User: The target is a bacterial HTH hxlR-type domain-containing protein.

Target sequence: MSLGHTDVPPNTQDKIQHGSNCPSGVREVLSLVGDKWSMQIVGALCNTPIRFNELRRIIDGISQRMLTRTLRELERSGLVSRTVTPTTPPSVEYALTPFGKTLIEPVKALADWAEKNYPTMSKAQERYDKNVK

Starting minibinder: SERIKKIKEDLKLVKAIKKNLKEALKKLEKGDKKIFKSPKWFDNFGNMGGDLRYMAEKYADEDDEEYDDEFDDLEEALKLADKVEKKAKKLLKQ

Backbone model:
């Protein structure tokens, strides 16, 4: 028989969420690699080193500024390497590091999902836009 | 040190870029437009532009963050290359 106190049973969420080992660094990694430009750069570099201007051509709509900033962040995070060769004229190539290559499969999986499902998403957006008007 | 090595590498790169830009400007002043009809020229210029912006942002100071997304002409690119070279040389003197 309940006695009318405000106590609740033990929170089952405490049993489920045991431990605090979800590091805040996971969010930072996802913010970087989940960026639309980062994923496209990983895709472009998956097979071969590539020069800056070819990356710009492969990644539709990216500006020189955005490509530069994203490449610097990927290099800073150990995912991309920048190599200067003393050719005439000198050339700079970007490549995935061995660590950066571990992103190829996750990025490919997300790209495959997007390719399969963008028509469904587009139709949903069209229905939403018609209803708002 | 590794930092000094990288600055020296960048200095060599920007000097080579300046040389190529100056040679292209000289051809333009002579009315020789042959290289500017080549897809290879535009590809190389795009690469040099990216390399310059990369180095400019690496050595950026409080007043250096307002570069255009694209270079309008060879003189604009050369001005940035001069600036990058000056900053790299300054860092090597320290």
């Amino acid at each position: 028989m309940s006695l009318g106190h405000t106590d609740v049973p033990p929170n089952t969420q405490d049993k489920i969420q045991h431990g605090s080992n979800c590091p805040s660094g996971v969010r930072e990694v996802l913010s970087l690699v989940g960026d639309k430009w980062s994923m496209q750069i990983v895709g472009a570099l998956c097979n071969t080193p590539i020069r800056f201007n070819e990356l710009r051509r492969i990644i539709d709509g990216i500006s020189q500024r955005m490509l530069t900033r994203t490449l610097r962040e990927l290099e800073r995070s150990g995912l991309v390497s920048r190599t200067v060769t003393p050719t005439t004229p000198p050339s700079v190539e970007y490549a995935l590091t061995p660590f950066g290559k571990t992103l190829i499969e996750p990025v490919k999986a997300l790209a495959d999902w997007a390719e399969k499902n963008y028509p469904t998403m587009s139709k949903a957006q069209e229905r939403y836009d018609k209803n708002v008007k | 040190s590794e930092r000094i090595k990288k600055i020296k590498e960048d200095l060599k790169l920007v000097k080579a870029i300046k040389k190529n830009l100056k040679e292209a400007l000289k051809k333009l002043e002579k009315g020789d437009k042959k290289i500017f009809k080549s897809p290879k020229w535009f590809d190389n210029f795009g690469n040099m532009g990216g390399d310059l912006r990369y180095m400019a942002e690496k050595y950026a100071d409080e007043d250096d963050e307002e570069y255009d997304d694209e270079f309008d002409d060879l003189e604009e690119a050369l001005k940035l290359a001069d600036k990058v070279e000056k900053k790299a040389k300054k860092l090597l003197k320290q």

All structures and binding changes here are computed predictions, not laboratory measurements.

The first step makes G49Q and Y54A in the binder's helix 3. G49 grazes target Q64, while Y54 lies against target T68, R72 and R82 and hydrogen-bonds to E75. What happens?

Expert: The pair is predicted to be very damaging, and no reliable complex emerges. Losing the tyrosine's contacts is a plausible cause, though the glutamine may contribute. The starting design remains the reference.

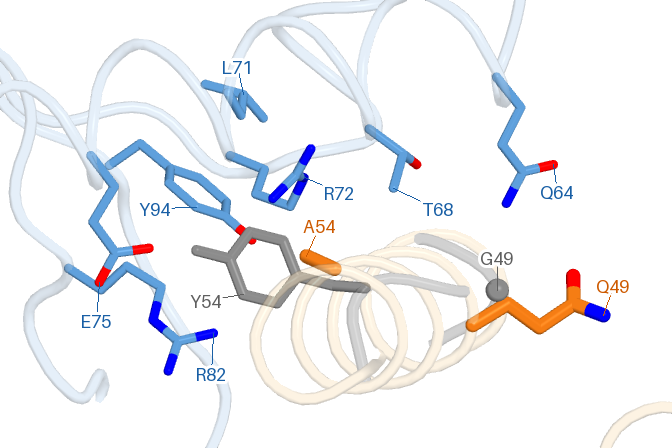
Y54A and G49Q near target Q64, T68, R72, E75 and R82, with old side chains gray, new ones orange and target residues blue. In every panel, a dashed line is a polar contact in that particular model; the text counts only contacts that most of the models share.

User: Binder D51 rests against target V92. How does D51E fare?

Expert: It is favored by the calculation and becomes the reference. E51 keeps that contact, forms a salt bridge with target R82 and hydrogen-bonds to Y94. The extra methylene probably brings the carboxylate within reach of both.

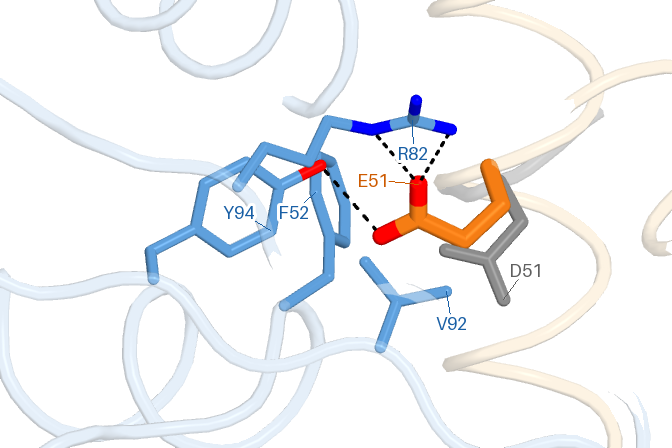
D51E beside target F52, R82, V92 and Y94.

User: Next door, G50 lightly touches target F52, Q64 and T68. What about G50P?

Expert: This is expected to be a much weaker binder, with no dependable placement on the target. Proline may distort helix 3 or crowd a spot where the proteins approach closely.

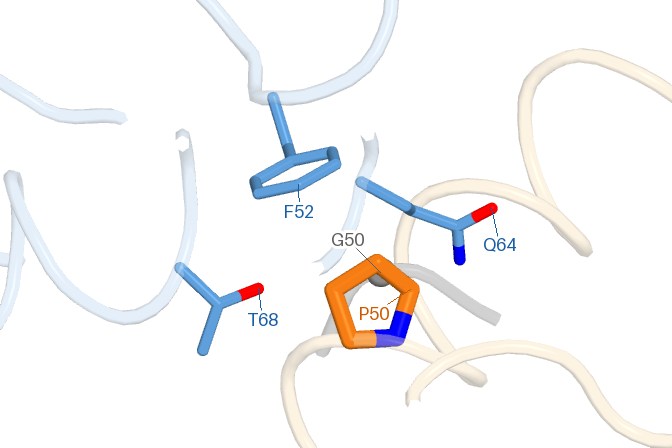
G50P facing target F52, Q64 and T68.

User: Take E9A, I17A, D69S and E70R together. E9 and I17 skim target V84 and P90, respectively. D69 and E70, in the binder's loop, form salt bridges with target R56, and D69 also contacts target S63, Q64 and R65.

Expert: The set is strongly disfavored by the calculation, and the binding geometry becomes uncertain. Removing two acids and putting a positive charge near target R56 could explain it, but no mutation is isolated.

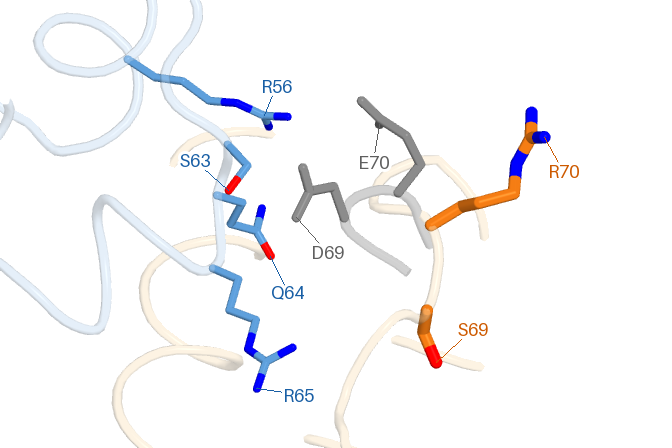
D69S and E70R laid onto the earlier pose, near target R56, S63, Q64 and R65.

User: Binder R53 leans on target Q64 and hydrogen-bonds to it. What does R53M do?

Expert: It is predicted to be advantageous and is carried forward. M53 fits against target Q64 and T68, while binder E57 gains salt bridges with target R65 and R69, although binder D69 loses its bridge to R56. A neutral side chain likely suits this arginine-rich surface better than another positive charge.

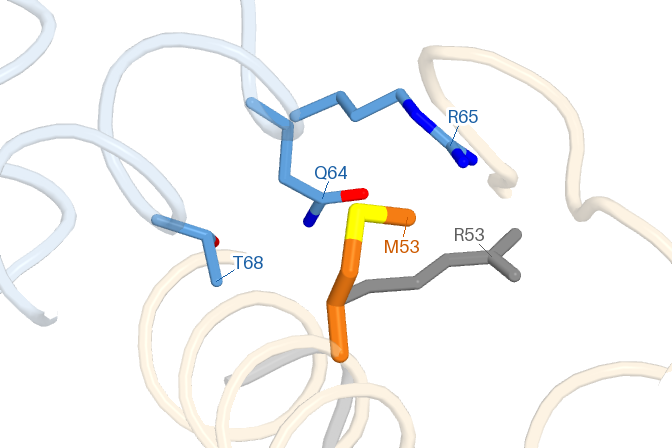
R53M beside target Q64, R65 and T68.

User: Now consider L13Y, M48R, G50S and D68P. L13 nestles among target V84, P90 and V92. The others make only glancing contact: M48 with target P90, G50 with F52, Q64 and T68, and D68 with R65.

Expert: The variant is far inferior by the score and has no convincing docked arrangement. Larger residues at 13 and 50 may crowd the interface, though the added charge or the loop proline could also matter.

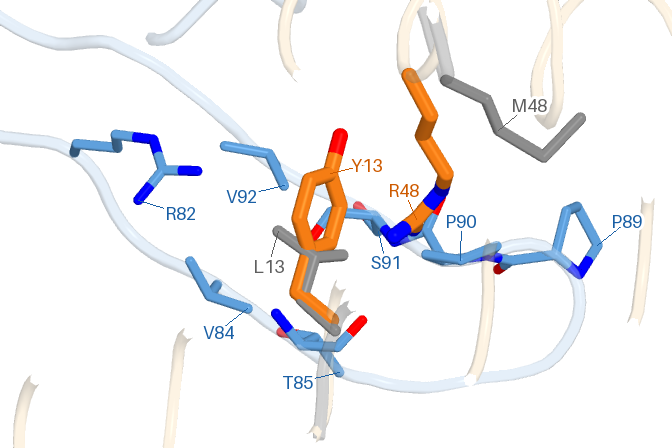
L13Y and M48R laid onto the earlier pose, near target V84, P90 and V92.

User: K58 in helix 3 just reaches target R72. And K58Q?

Expert: It is predicted to be harmless, with essentially no change, so the reference stands. Q58 hydrogen-bonds to target R72, but a surface hydrogen bond may offer little over one to water.

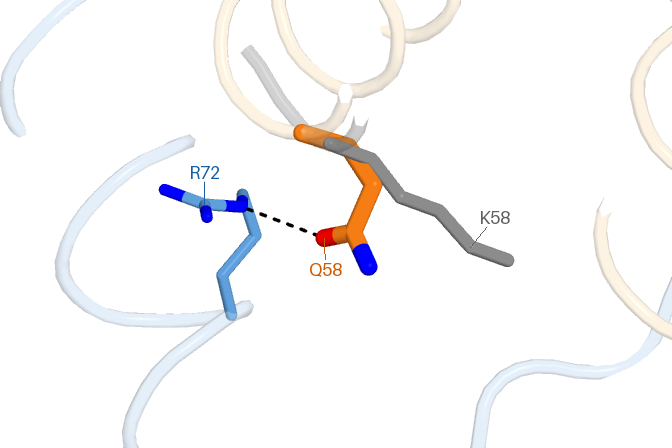
K58Q next to target R72.

User: This step combines K58Q with N20M, E57M and E70N. N20 brushes target P89 and P90. E57 pairs with target R65 and R69 and touches R72, while E70 pairs with target R56.

Expert: The combination is expected to be a stronger binder, and all four mutations enter the reference. M57 lies across target R65, T68, R69 and R72, M20 meets P89, and Q58 bonds to R72. N70 has no stable partner. Binder D63 takes over the salt bridges to target R65 and R69, so methionine may cover the arginines' nonpolar stems while their charges stay paired. The gain cannot be assigned to one mutation.

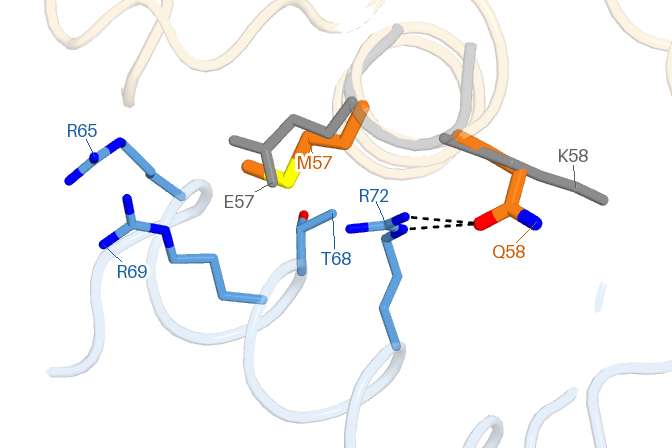
E57M and K58Q against target R65, T68, R69 and R72.

User: A88, in the binder's helix 4, has no lasting contact with the target. Does A88L matter?

Expert: It is predicted to be tolerated, without benefit, and is not kept. Leucine does not engage the target either, which probably explains the indifference.

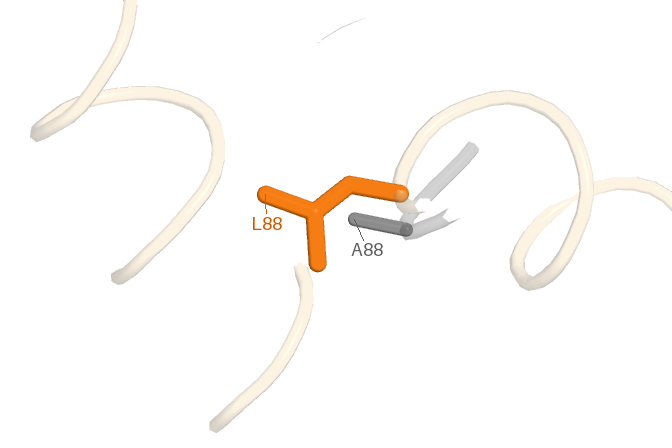
A88L, with no target residue close enough to draw.

User: What about L13V with D69L? In the reference, L13 sits on target P90 and V92, and D69 forms a salt bridge with target R56.

Expert: Together they are predicted to be very harmful. V13 touches target V84 instead, L69 only grazes Q64, and binder D63 loses both salt bridges. Poorer hydrophobic reach and lost charge pairing may each contribute.

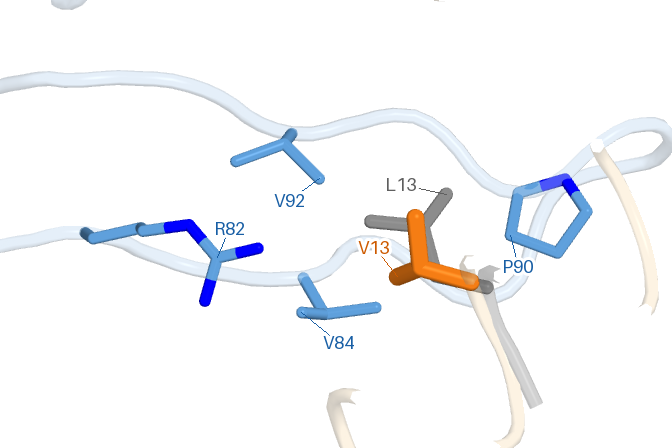
L13V near target R82, V84, P90 and V92.

User: Next come D43Q, G46F, G49H and D69W. D43 bonds to target N53 and R57, and D69 to R56. G46 skims target F52 and N53, as G49 does Q64.

Expert: These are heavily disfavored by the calculation, which finds no trustworthy pose. Bulky rings may not fit where the glycines sit, and two acids facing target arginines disappear at once.

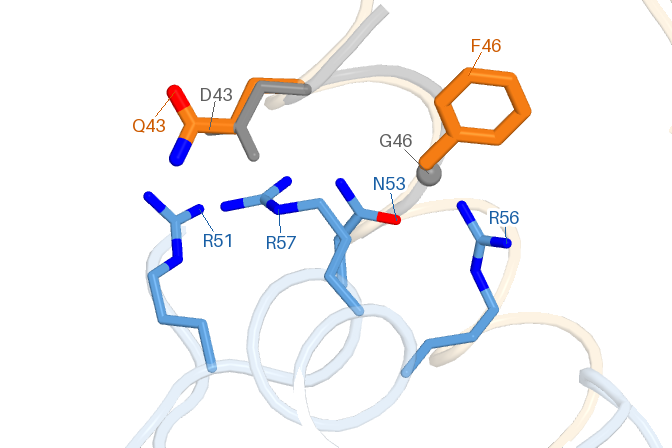
D43Q and G46F near target R51, N53, R56 and R57.

User: Binder D68 hydrogen-bonds to target S63 and the backbone of R65. How does D68Q compare?

Expert: It is about level by the score, and the reference keeps D68. Q68 hardly reaches target R65, and binder D63 loses its salt bridges. New contacts, including a backbone bond between binder D69 and target Q64, may compensate.

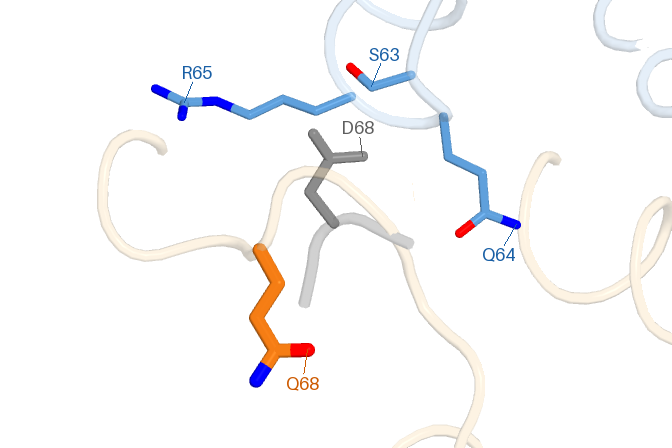
D68Q beside target S63, Q64 and R65.

User: And K6R with F42A? K6, in helix 1, forms a salt bridge with target E75, while F42 makes slight contact with target N53.

Expert: The pair is predicted to be helpful and gives the new reference. R6 and A42 keep the same contacts, so these do not explain the gain. Elsewhere, binder D68 picks up a salt bridge with target R65, but neither mutation can be credited separately.

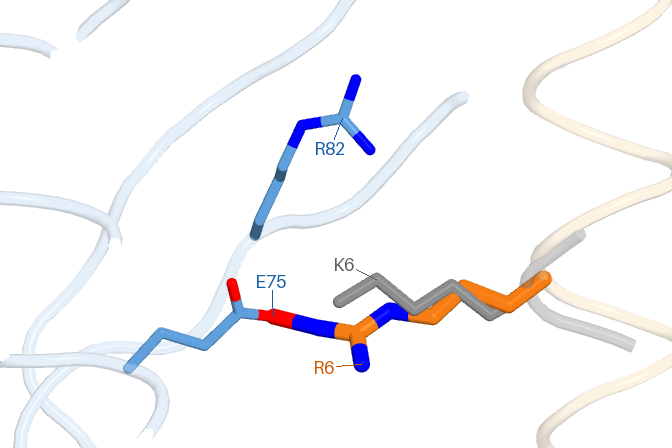
K6R near target E75 and R82.

User: Consider R6K, D10E, M57E and V84I. R6 pairs with target E75 and D10 with R82, while M57 spans target R65, T68, R69 and R72. The binder's V84 has no regular target partner.

Expert: A much weaker binder is expected. E10 keeps its salt bridge, K6 loses its own, and I84 stays unengaged. E57 pairs with target R69 and touches R72, while binder D63 loses its bridges. Reduced packing and competition between acids are possible causes.

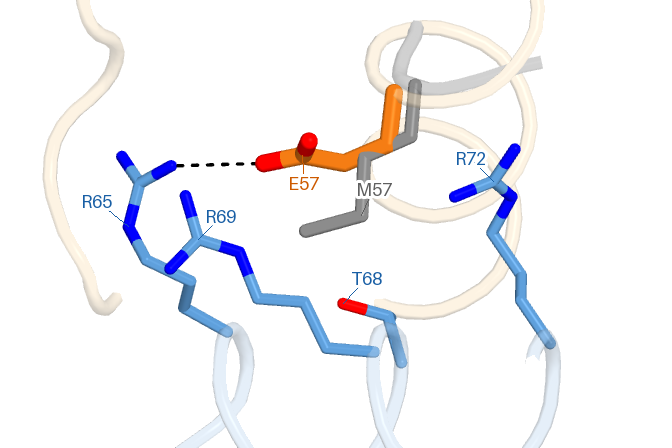
M57E facing target R65, T68, R69 and R72.

User: Y54 still contacts target T68, R72, E75 and R82. What does Y54Q do alone?

Expert: It is predicted to be severely damaging. Q54 touches target T68 and R72 and hydrogen-bonds to Y94, but loses E75 and R82. The site appears to need tyrosine's broad ring and the reach of its hydroxyl.

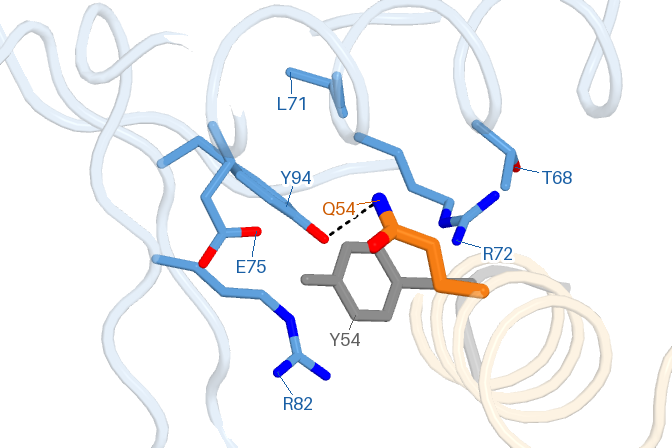
Y54Q among target T68, R72, E75, R82 and Y94.

User: Another step joins G46N and D68H. G46 lies just against target F52 and N53. D68 contacts target R56, S63 and Q64 and pairs with R65.

Expert: This variant is inferior by the score. N46 settles against target N53, but H68 has no persistent contact, and binder Y67 loses its backbone bond to target Q64. A loosened loop may be responsible, although the tolerance of D68Q suggests that lost charge is not the whole explanation.

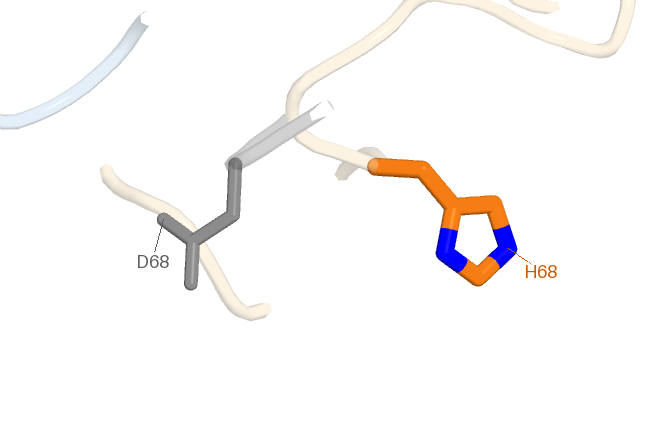
D68H, with the old binder laid onto the new pose and no target residue close enough to draw.

User: What about G50S by itself, where the glycine brushes target F52, Q64 and T68?

Expert: It is strongly disfavored by the calculation, leaving no credible complex. Taken with G50P, this suggests there is no room for even a small side chain. It could also account for the earlier combination containing G50S.

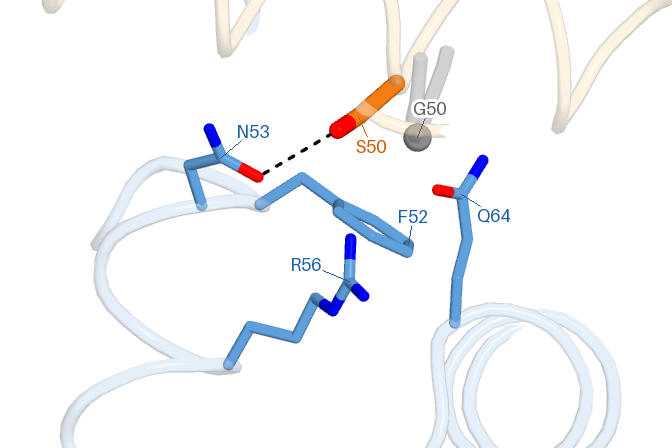
G50S near target F52, N53, R56 and Q64.

User: How do D10E, K12M, M53T and M57S fare? D10 pairs with target R82, and K12 has no settled contact. M53 covers target Q64 and T68, and M57 covers R65, T68, R69 and R72.

Expert: They are predicted to be harmful and are dropped. E10 retains its bridge, M12 meets target P86 and P90, and T53 and S57 hydrogen-bond to target Q64 and R72, respectively. These gains probably fail to replace M57's packing and the lost bonds of binder Q58 and D63.

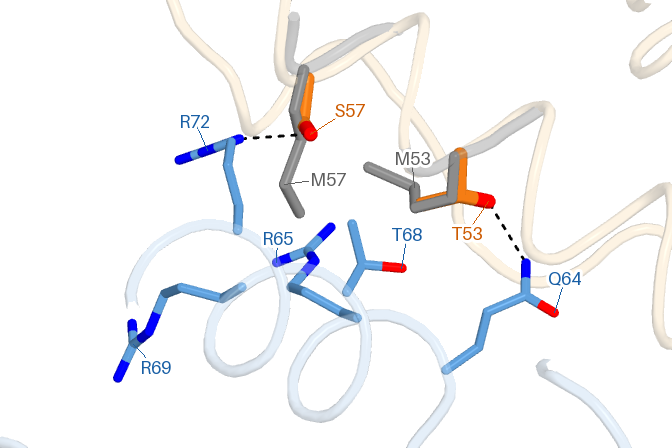
M57S and M53T beside target Q64, R65, T68, R69 and R72.

User: Which design is best overall?

Expert: The one carrying K6R, N20M, F42A, D51E, R53M, E57M, K58Q and E70N. It is expected to be a much stronger binder than the start, and its interface is confidently predicted.

Its sequence: SERIKRIKEDLKLVKAIKKMLKEALKKLEKGDKKIFKSPKWADNFGNMGGELMYMAMQYADEDDEEYDDNFDDLEEALKLADKVEKKAKKLLKQ

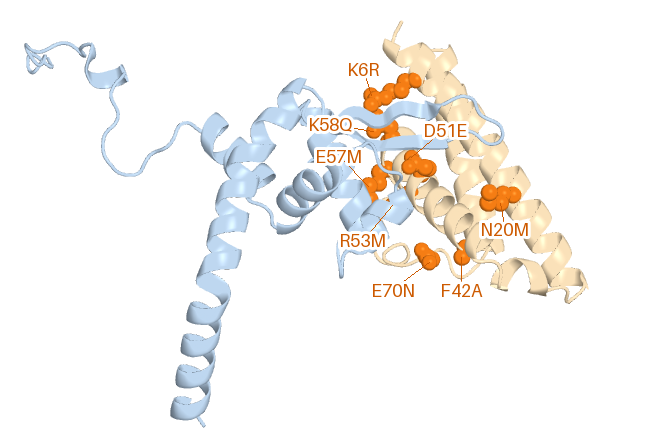
The whole final complex, with the target pale blue, the binder pale orange and side chains that differ from the start as orange spheres.

User: What does this target want from a binder?

Expert: The predictions favor an interface centered on helix 3: glycine at 50 for close approach, glutamate at 51 to reach target R82 and Y94, and tyrosine at 54. Methionines at 53 and 57 supply flexible, neutral packing around target T68, while binder D43 and N47 hydrogen-bond to target N53.

In helix 1, the favored design places L13 and A16 on target P90 and pairs R6 and D10 with target E75 and R82. Binder loop acids D63 and D68 complement target R65.

The predictions argue against adding a side chain at 50 or removing the ring at 54. Less certainly, since those mutations come in groups, they discourage resizing L13, enlarging G46 or G49, making position 57 polar, and stripping several acids that face the target's arginines.